The target is adenylyl-sulfate kinase from Actinomycetota.

Target sequence: MARSLHAVRERSRGATIWITGLPASGKSTLAFAVEAALLARGRAAYVLDGDNVRTGLCSDLGFGADDRRENVRRVAEVARLFADAGTLAVVALISPDAASRAAARRVHHDAGLPFLEVWMDTPLEVCEGRDPKGLYARARAGTLQGLTGVDAPYDRPDHPDVVLRTVTMTPEEEVAHVLRALDSAEAGAVRPPSAPSLPLPSA

Starting binder sequence: MSEELREFLAEAKRLYEEYANIPDLDDADVADFLRRLRELGSKTDDPRSRALIKAIFILFAFGYRRRRRRRGRGFADLFR

Predicted starting complex, target first:
């Protein structure tokens, strides 16, 4: 009785926004800006970024390929728990492996929770020029191994829900695009059975 | 309706940061974090906030427990 209304509201209010991209592409900056915008809308939101998860959830993991896949798997499961409880989980992980990102999406789909893949489409040379943590400089000098985009691969998303062309977009435009896509995904999850479909605009 | 969940998350983040900054974190610190997190949850009737206790504790402690079991079982025994 009342449980069915609570379940519908919880499912339509919780979701995961999964931000993927190269090191130094702007993922964490976007994640915190999205969190702030969601809080300003009165929504509960929580950022799960690579640095935060490695102080706890993933503090036993290194940076080899198996550990990177396990990192994504753990974060996806924790994000699902936040989303199931009505929170907007904002994930900021390189998450370079396409199969791992697909598994994260499947975990949410199987739970009836919206999942929004956001690709920070920042060219490698721009990321390398920023290099705020000196990671690219260390990789080129040979004192860091396995840096994604240098000597480890990044699988570009095939069908991301949002593509952010960060060289040509302001931070405000980036947040607005993410929030618009989130609104659409949440509307699709609670769509009335008899509502007429709106035609998609031509390209 | 989301206000209680937002308030819980804000306080839980503060607790998380307090304990994440402890050098040489031990089992008593982890148990104390869980106790305080559950105490925070007991101050609200919001079932969503209470549902997050497990997720936040896993977020905090999962890797710590795996590191400690590995070190305590394998590495120390090899040198004793």
């Amino acid at each position: 009785m009342a449980r069915s209304l609570h379940a519908v509201r919880e499912r339509s209010r919780g979701a995961t926004i999964w931000i993927t991209g190269l090191p130094a592409s702007g993922k964490s900056t976007l994640a915190f800006a999205v969190e702030a915008a969601l809080l300003a809308r009165g929504r509960a939101a929580y950022v799960l970024d690579g640095d935060n998860v490695r102080t706890g959830l993933c503090s036993d993991l290194g940076f080899g390929a198996d550990d990177r896949r396990e990192n994504v798997r753990r974060v996806a499961e924790v994000a699902r728990l936040f989303a199931d409880a009505g929170t907007l989980a904002v994930v900021a992980l390189i998450s370079p492996d396409a199969a791992s990102r697909a598994a994260a999406r499947r975990v949410h789909h199987d739970a009836g929770l919206p999942f929004l893949e956001v690709w920070m489409d920042t060219p490698l040379e721009v990321c390398e020029g920023r290099d705020p943590k000196g990671l690219y400089a260390r990789a080129r000098a040979g004192t860091l191994q396995g840096l994604t985009g240098v000597d480890a691969p990044y699988d570009r998303p095939d069908h991301p829900d949002v593509v952010l062309r960060t060289v040509t977009m302001t931070p405000e435009e980036e947040v607005a695009h993410v929030l618009r896509a989130l609104d659409s995904a949440e509307a699709g999850a609670v769509r009335p059975p008899s509502a007429p479909s709106l035609p998609l605009p031509s390209a | 309706m989301s206000e209680e969940l937002r308030e819980f998350l804000a306080e839980a983040k503060r607790l998380y940061e307090e304990y994440a900054n402890i050098p040489d974190l031990d089992d008593a610190d982890v148990a104390d974090f869980l106790r305080r997190l559950r105490e925070l949850g007991s101050k609200t009737d919001d079932p969503r906030s209470r549902a997050l206790i497990k997720a936040i504790f896993i977020l905090f402690a999962f890797g710590y427990r795996r590191r400690r079991r590995r070190r305590g079982r394998g590495f120390a025994d090899l040198f004793r």

All structures and binding effects described here are computed predictions, not laboratory measurements.

The first design makes the binder mutation R6I, and predicted binding is sharply reduced. R6, in the first helix, lies against target G42, R43 and A44 and hydrogen-bonds to the G42 backbone. Isoleucine's side chain cannot make that bond, which may matter in this starting sequence. The variant has no reliable placement on the target, so the start remains the running best.

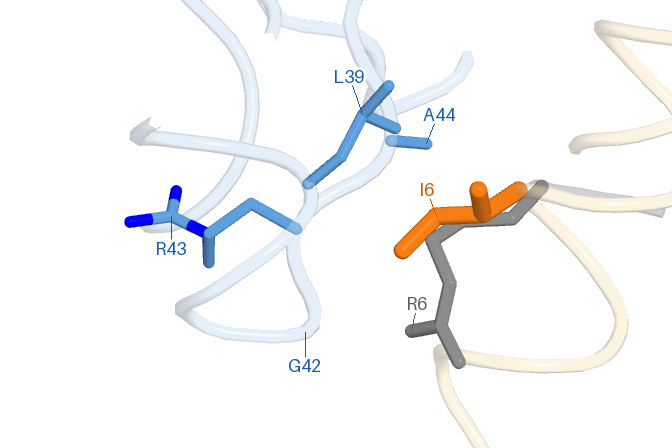
R6I beside target L39, G42, R43 and A44, with the old side chain gray, the new one orange and target residues blue. Dashes in these pictures mark polar contacts in a single prediction; a bond that most other predictions lack is treated as absent in the text.

F62L, in the binder's third helix, ranks far worse. The phenylalanine rests against target L57 and R74, and the variant cannot be docked with confidence. Leucine is still hydrophobic, so the ring's size or flat face may be what counts.

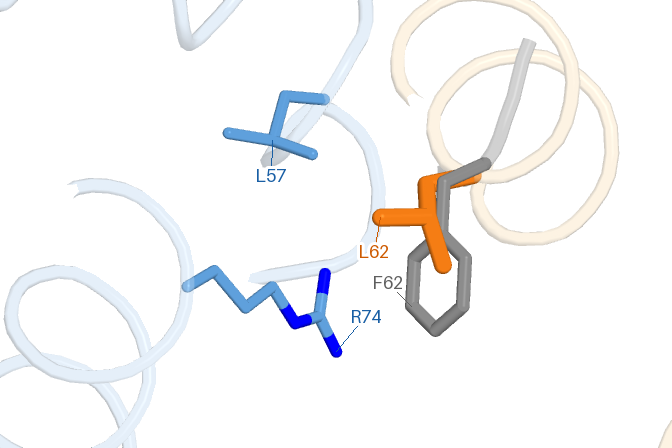
F62L with target L57 and R74.

With Y16D in the first helix, computed binding goes down steeply. Y16 only grazes target N52, T55 and G56. Trading a large ring for a short, charged side chain could disturb the binder's own packing, but such light contacts do not explain the result.

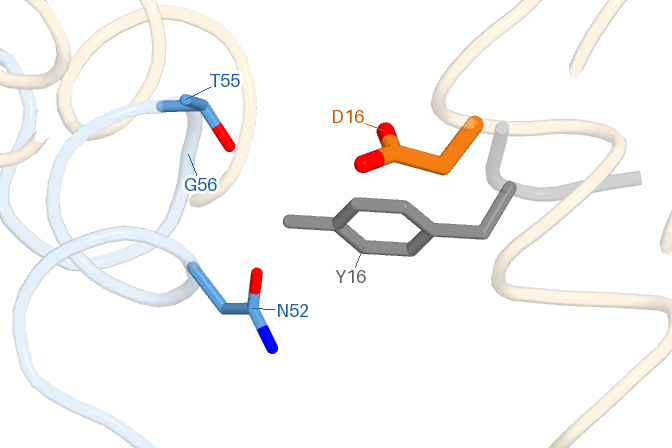
Y16D near target N52, T55 and G56.

R80S is predicted to impair binding severely. This residue ends the binder chain and makes no consistent contact with the target, so the interface offers no explanation.

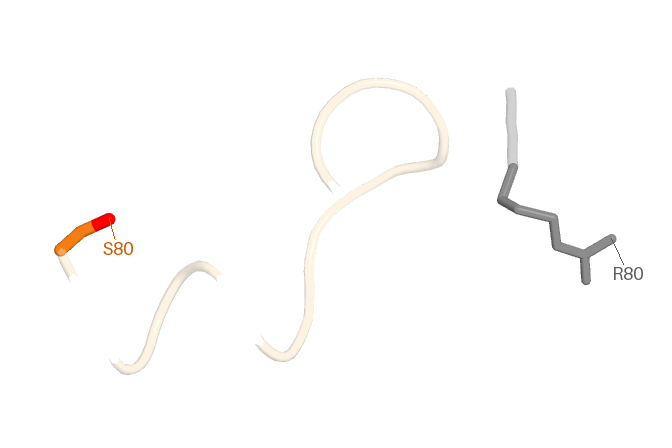
R80S, with no target residue close enough to show.

The next design combines S2Q and L59Y, and it ranks much worse. Binder S2 merely brushes target G42, while L59 nestles among target Y46, L48 and L57 and shares a backbone hydrogen bond with L57. A bulkier, more polar tyrosine might crowd this hydrophobic patch, though the two mutations' effects cannot be separated.

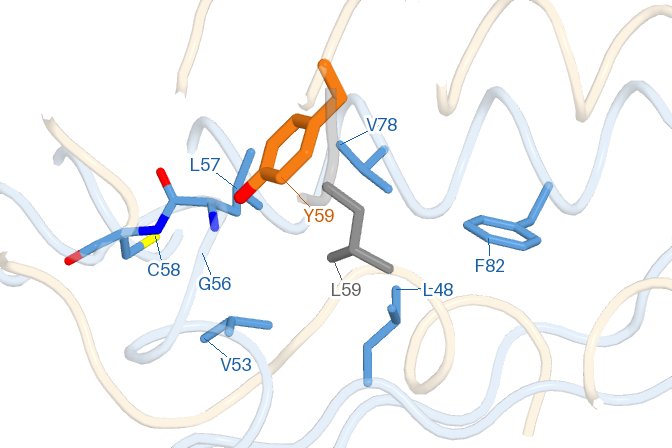
L59Y among target L48, V53, G56, L57, V78 and F82.

R48K, in the third helix, greatly reduces predicted binding. The arginine leans on target A85, and the lysine variant finds no dependable binding position. Since lysine keeps the positive charge, charge alone seems insufficient here.

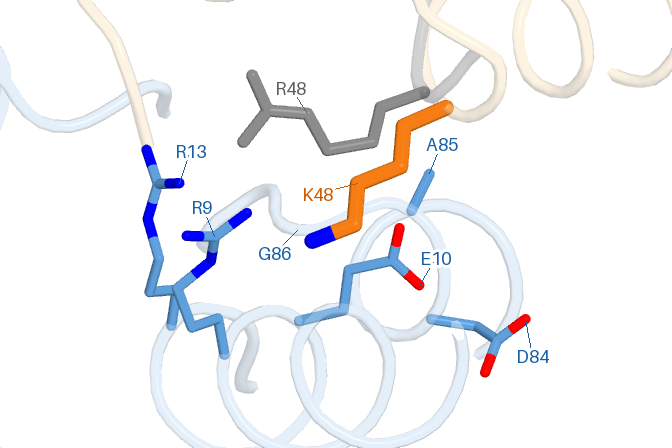
R48K near target E10, R13, D84, A85 and G86.

R48I also ranks far below the start. A hydrophobic side chain might seem a fair partner for target A85, yet the complex is again uncertain. Both substitutions suggest a need for arginine's reach or its guanidinium group, although the A85 contact does not reveal why.

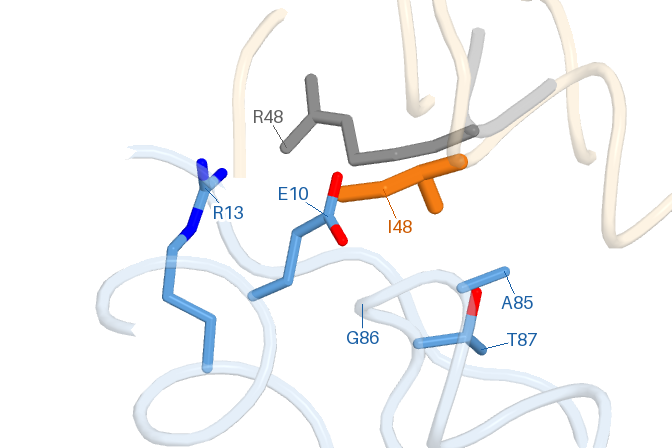
R48I near target E10, R13, A85, G86 and T87.

With S2D, predicted binding is improved. Where the serine at the binder's N-terminus only skimmed target G42, aspartate forms a salt bridge with target R43, and this charge pairing plausibly helps secure the start of the first helix. Binder L9 also trades its contact with target Y46 for one with T87. This design becomes the running best.

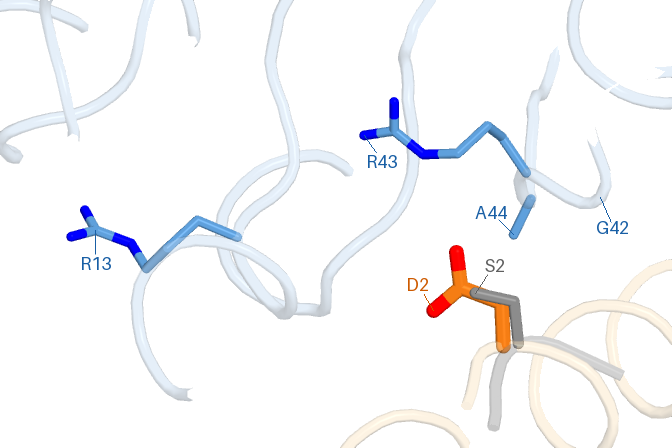
S2D with target R13, G42, R43 and A44.

Adding L5M and G63N sends computed binding far down. Binder L5 sits against target A44 and G86, and binder G63 makes backbone hydrogen bonds with target G56 and L57. So close an approach may leave no room for asparagine, but the longer methionine could also be responsible.

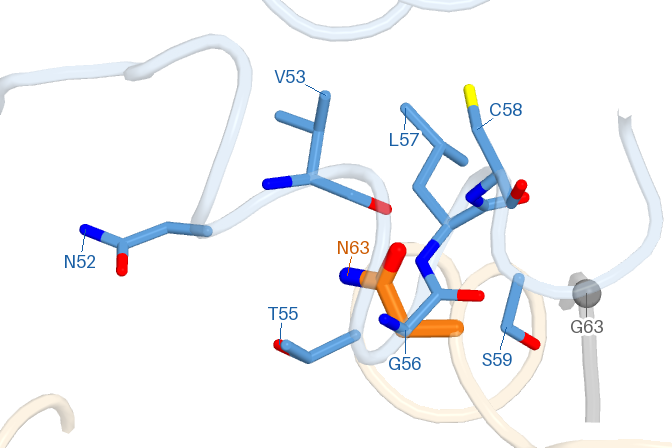
G63N beside target N52, T55, G56, L57 and S59.

F60M ranks far worse than the running best. F60, in the third helix, has only marginal contact with target G56 and L57. Its ring may support the binder's fold, but the target contacts leave the drop unexplained.

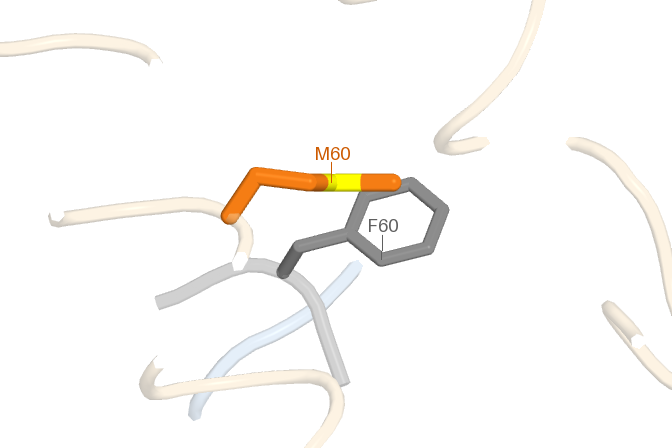
F60M, with no target residue near enough to draw.

Together, A51R and I56M in the third helix are predicted to improve binding. A51 hardly reached target A85, whereas arginine lies against it and engages target D84 through both a salt bridge and a hydrogen bond to its backbone. M56 keeps isoleucine's contact with target F82 and extends to Y46, as suits a flexible hydrophobic chain between aromatic rings. Either mutation could supply the gain, and both are carried forward in the new running best.

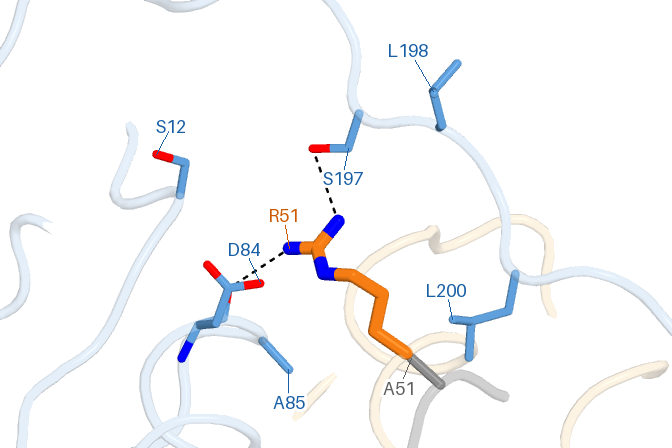
A51R with target S12, D84, A85, S197, L198 and L200.

R51Y causes a large fall in predicted binding, and the binder's placement becomes uncertain. Tyrosine has no positive charge for target D84 and is unlikely to reproduce arginine's hydrogen bond. Since earlier designs dock with alanine here, the ring's bulk may be a problem too.

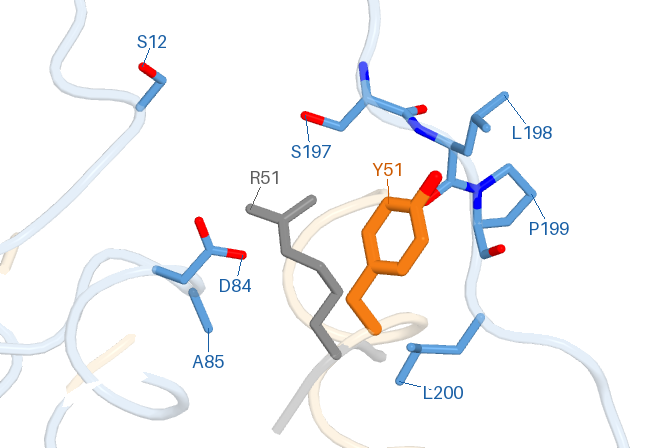
R51Y near target S12, D84, A85 and L198.

The design carrying L5E and I58K ranks much worse. Binder L5 covers target A44 and G86, while binder I58 lies at the fringe of target L57, V78 and L81. Both mutations put charge beside nonpolar surface, where shedding water is costly, so either could account for the loss.

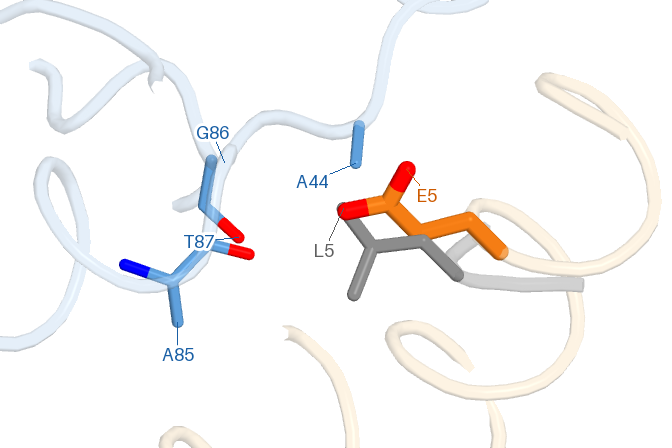
L5E with target A44, A85, G86 and T87.

R6I comes up again, now alongside D2, R51 and M56, and computed binding goes up. Isoleucine gives up the hydrogen bond to target G42 but keeps contact with G42, R43 and A44 and adds hydrophobic L39. Binder L9 loses its contact with target A44. The same mutation was very damaging in the starting sequence, so the intervening changes may hold the binder well enough for extra packing to outweigh the lost bond. I6 joins the running best.

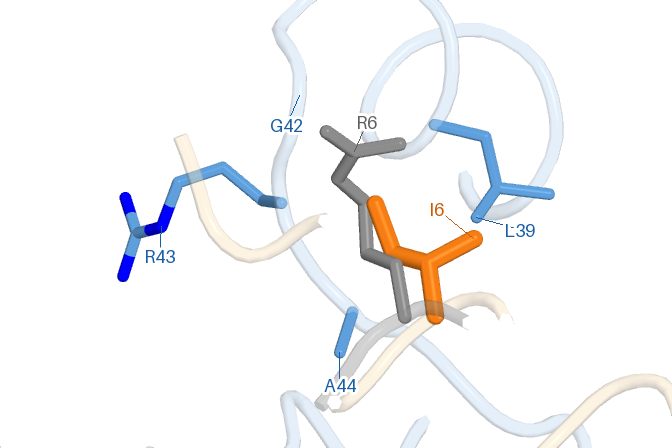
R6I against target L39, G42, R43 and A44.

K13R, in the first helix, leaves predicted binding essentially unchanged. Arginine keeps lysine's contact with target Y46 and forms a salt bridge with target E35, which K13 made at the start but lacks in the running best. Binder Y16 also gains hydrogen bonds to target T55 and the N52 backbone. These polar contacts may only repay the cost of displacing water, and K13 stays.

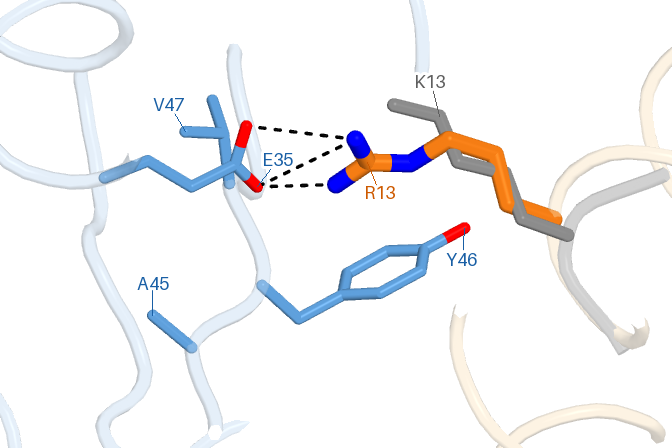
K13R with target E35, A45, Y46 and V47.

Reverting two binder positions with D2S and R51A is predicted to impair binding heavily. In the running best, D2 shares a backbone hydrogen bond with target G42, while R51 bonds to the backbone of target D84 and touches A85. I6 and M56 alone do not sustain a convincing complex, which suggests that at least one of the reverted residues is needed to support them.

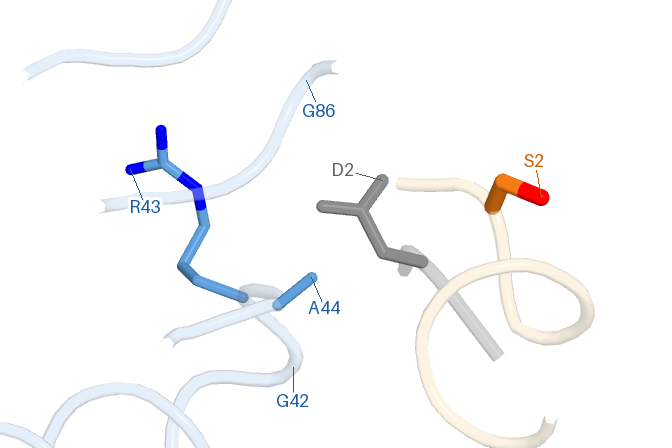
D2S beside target G42, R43, A44 and G86.

R66V, in the third helix, ranks about the same as the running best. Valine still touches target D60, but it gives up the salt bridge there and removes a positive charge from beside target R74. Binder R70 now pairs with D60, so these effects may cancel. The mutation is not kept.

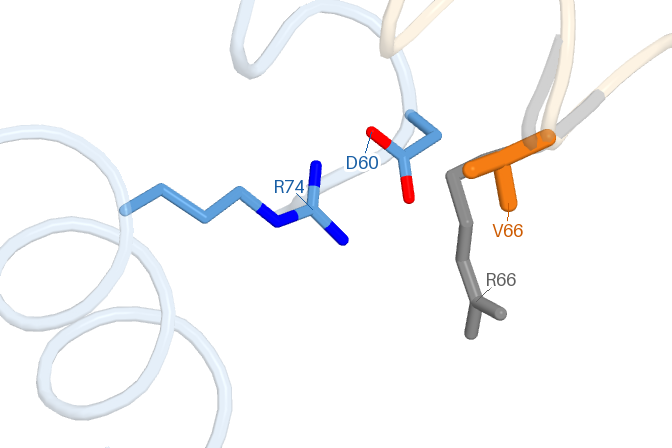
R66V with target D60 and R74.

With E4D, computed binding shows no real change. Neither acidic side chain at this first-helix position stays in contact with the target, which fits a neutral swap. Binder Y16 gains a hydrogen bond to target T55 without evident benefit, and E4 is retained.

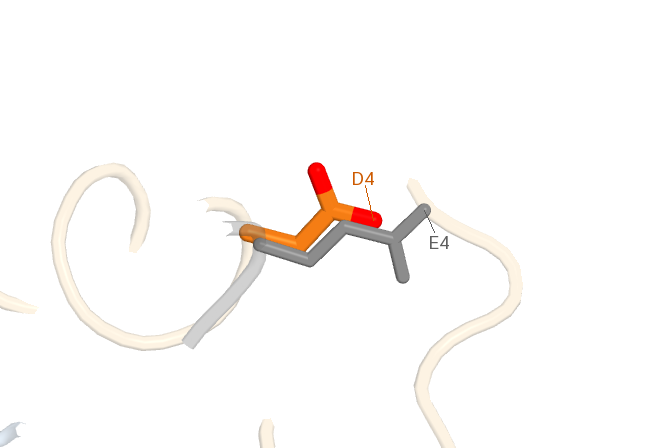
E4D, with no target residue close enough to show.

The best design overall carries S2D, R6I, A51R and I56M. It ranks far better than the start, and its interface is predicted with confidence.

Final binder sequence: MDEELIEFLAEAKRLYEEYANIPDLDDADVADFLRRLRELGSKTDDPRSRRLIKAMFILFAFGYRRRRRRRGRGFADLFR

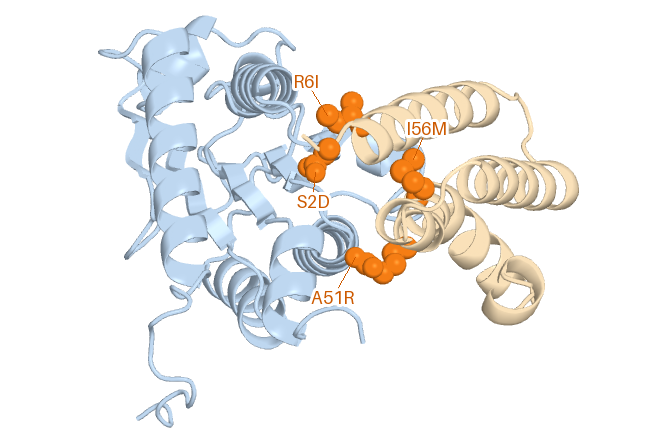
The final complex, with the target pale blue, the binder pale orange and side chains that differ from the start as orange spheres.

For this target, the predictions favor a hydrophobic center with polar anchors around it. Binder L52, A55, M56 and L59 cover the patch formed by target Y46, L48, L57, L81 and F82, and aromatic F62 meets target L57 and R74. Glycine at binder position 63 appears to suit the close backbone approach to target G56. In the first helix, nonpolar L5, I6 and L9 fit along target L39, G42 to A44, G86 and T87, although I6 helps only with the other changes in place.

At the edges, the favored binder residues are aspartate at position 2, near target G42 and R43, and arginine at 48 and 51, by target D84 and A85. The final model retains backbone-directed hydrogen bonds from D2 and R51, but not their earlier salt bridges. Binder positions 4, 13 and 66 tolerate the substitutions tried, and extra polar contacts do not by themselves raise predicted binding.

The predictions argue against replacing R48, putting tyrosine at 51 or swapping F62 for leucine. Paired mutations also counsel caution with charge at binder positions 5 and 58 and bulk at 59 and 63. Even binder Y16, F60 and R80, with little or no target contact, prove sensitive to the substitutions tried, so a sparse contact is no guarantee that a residue is free to change.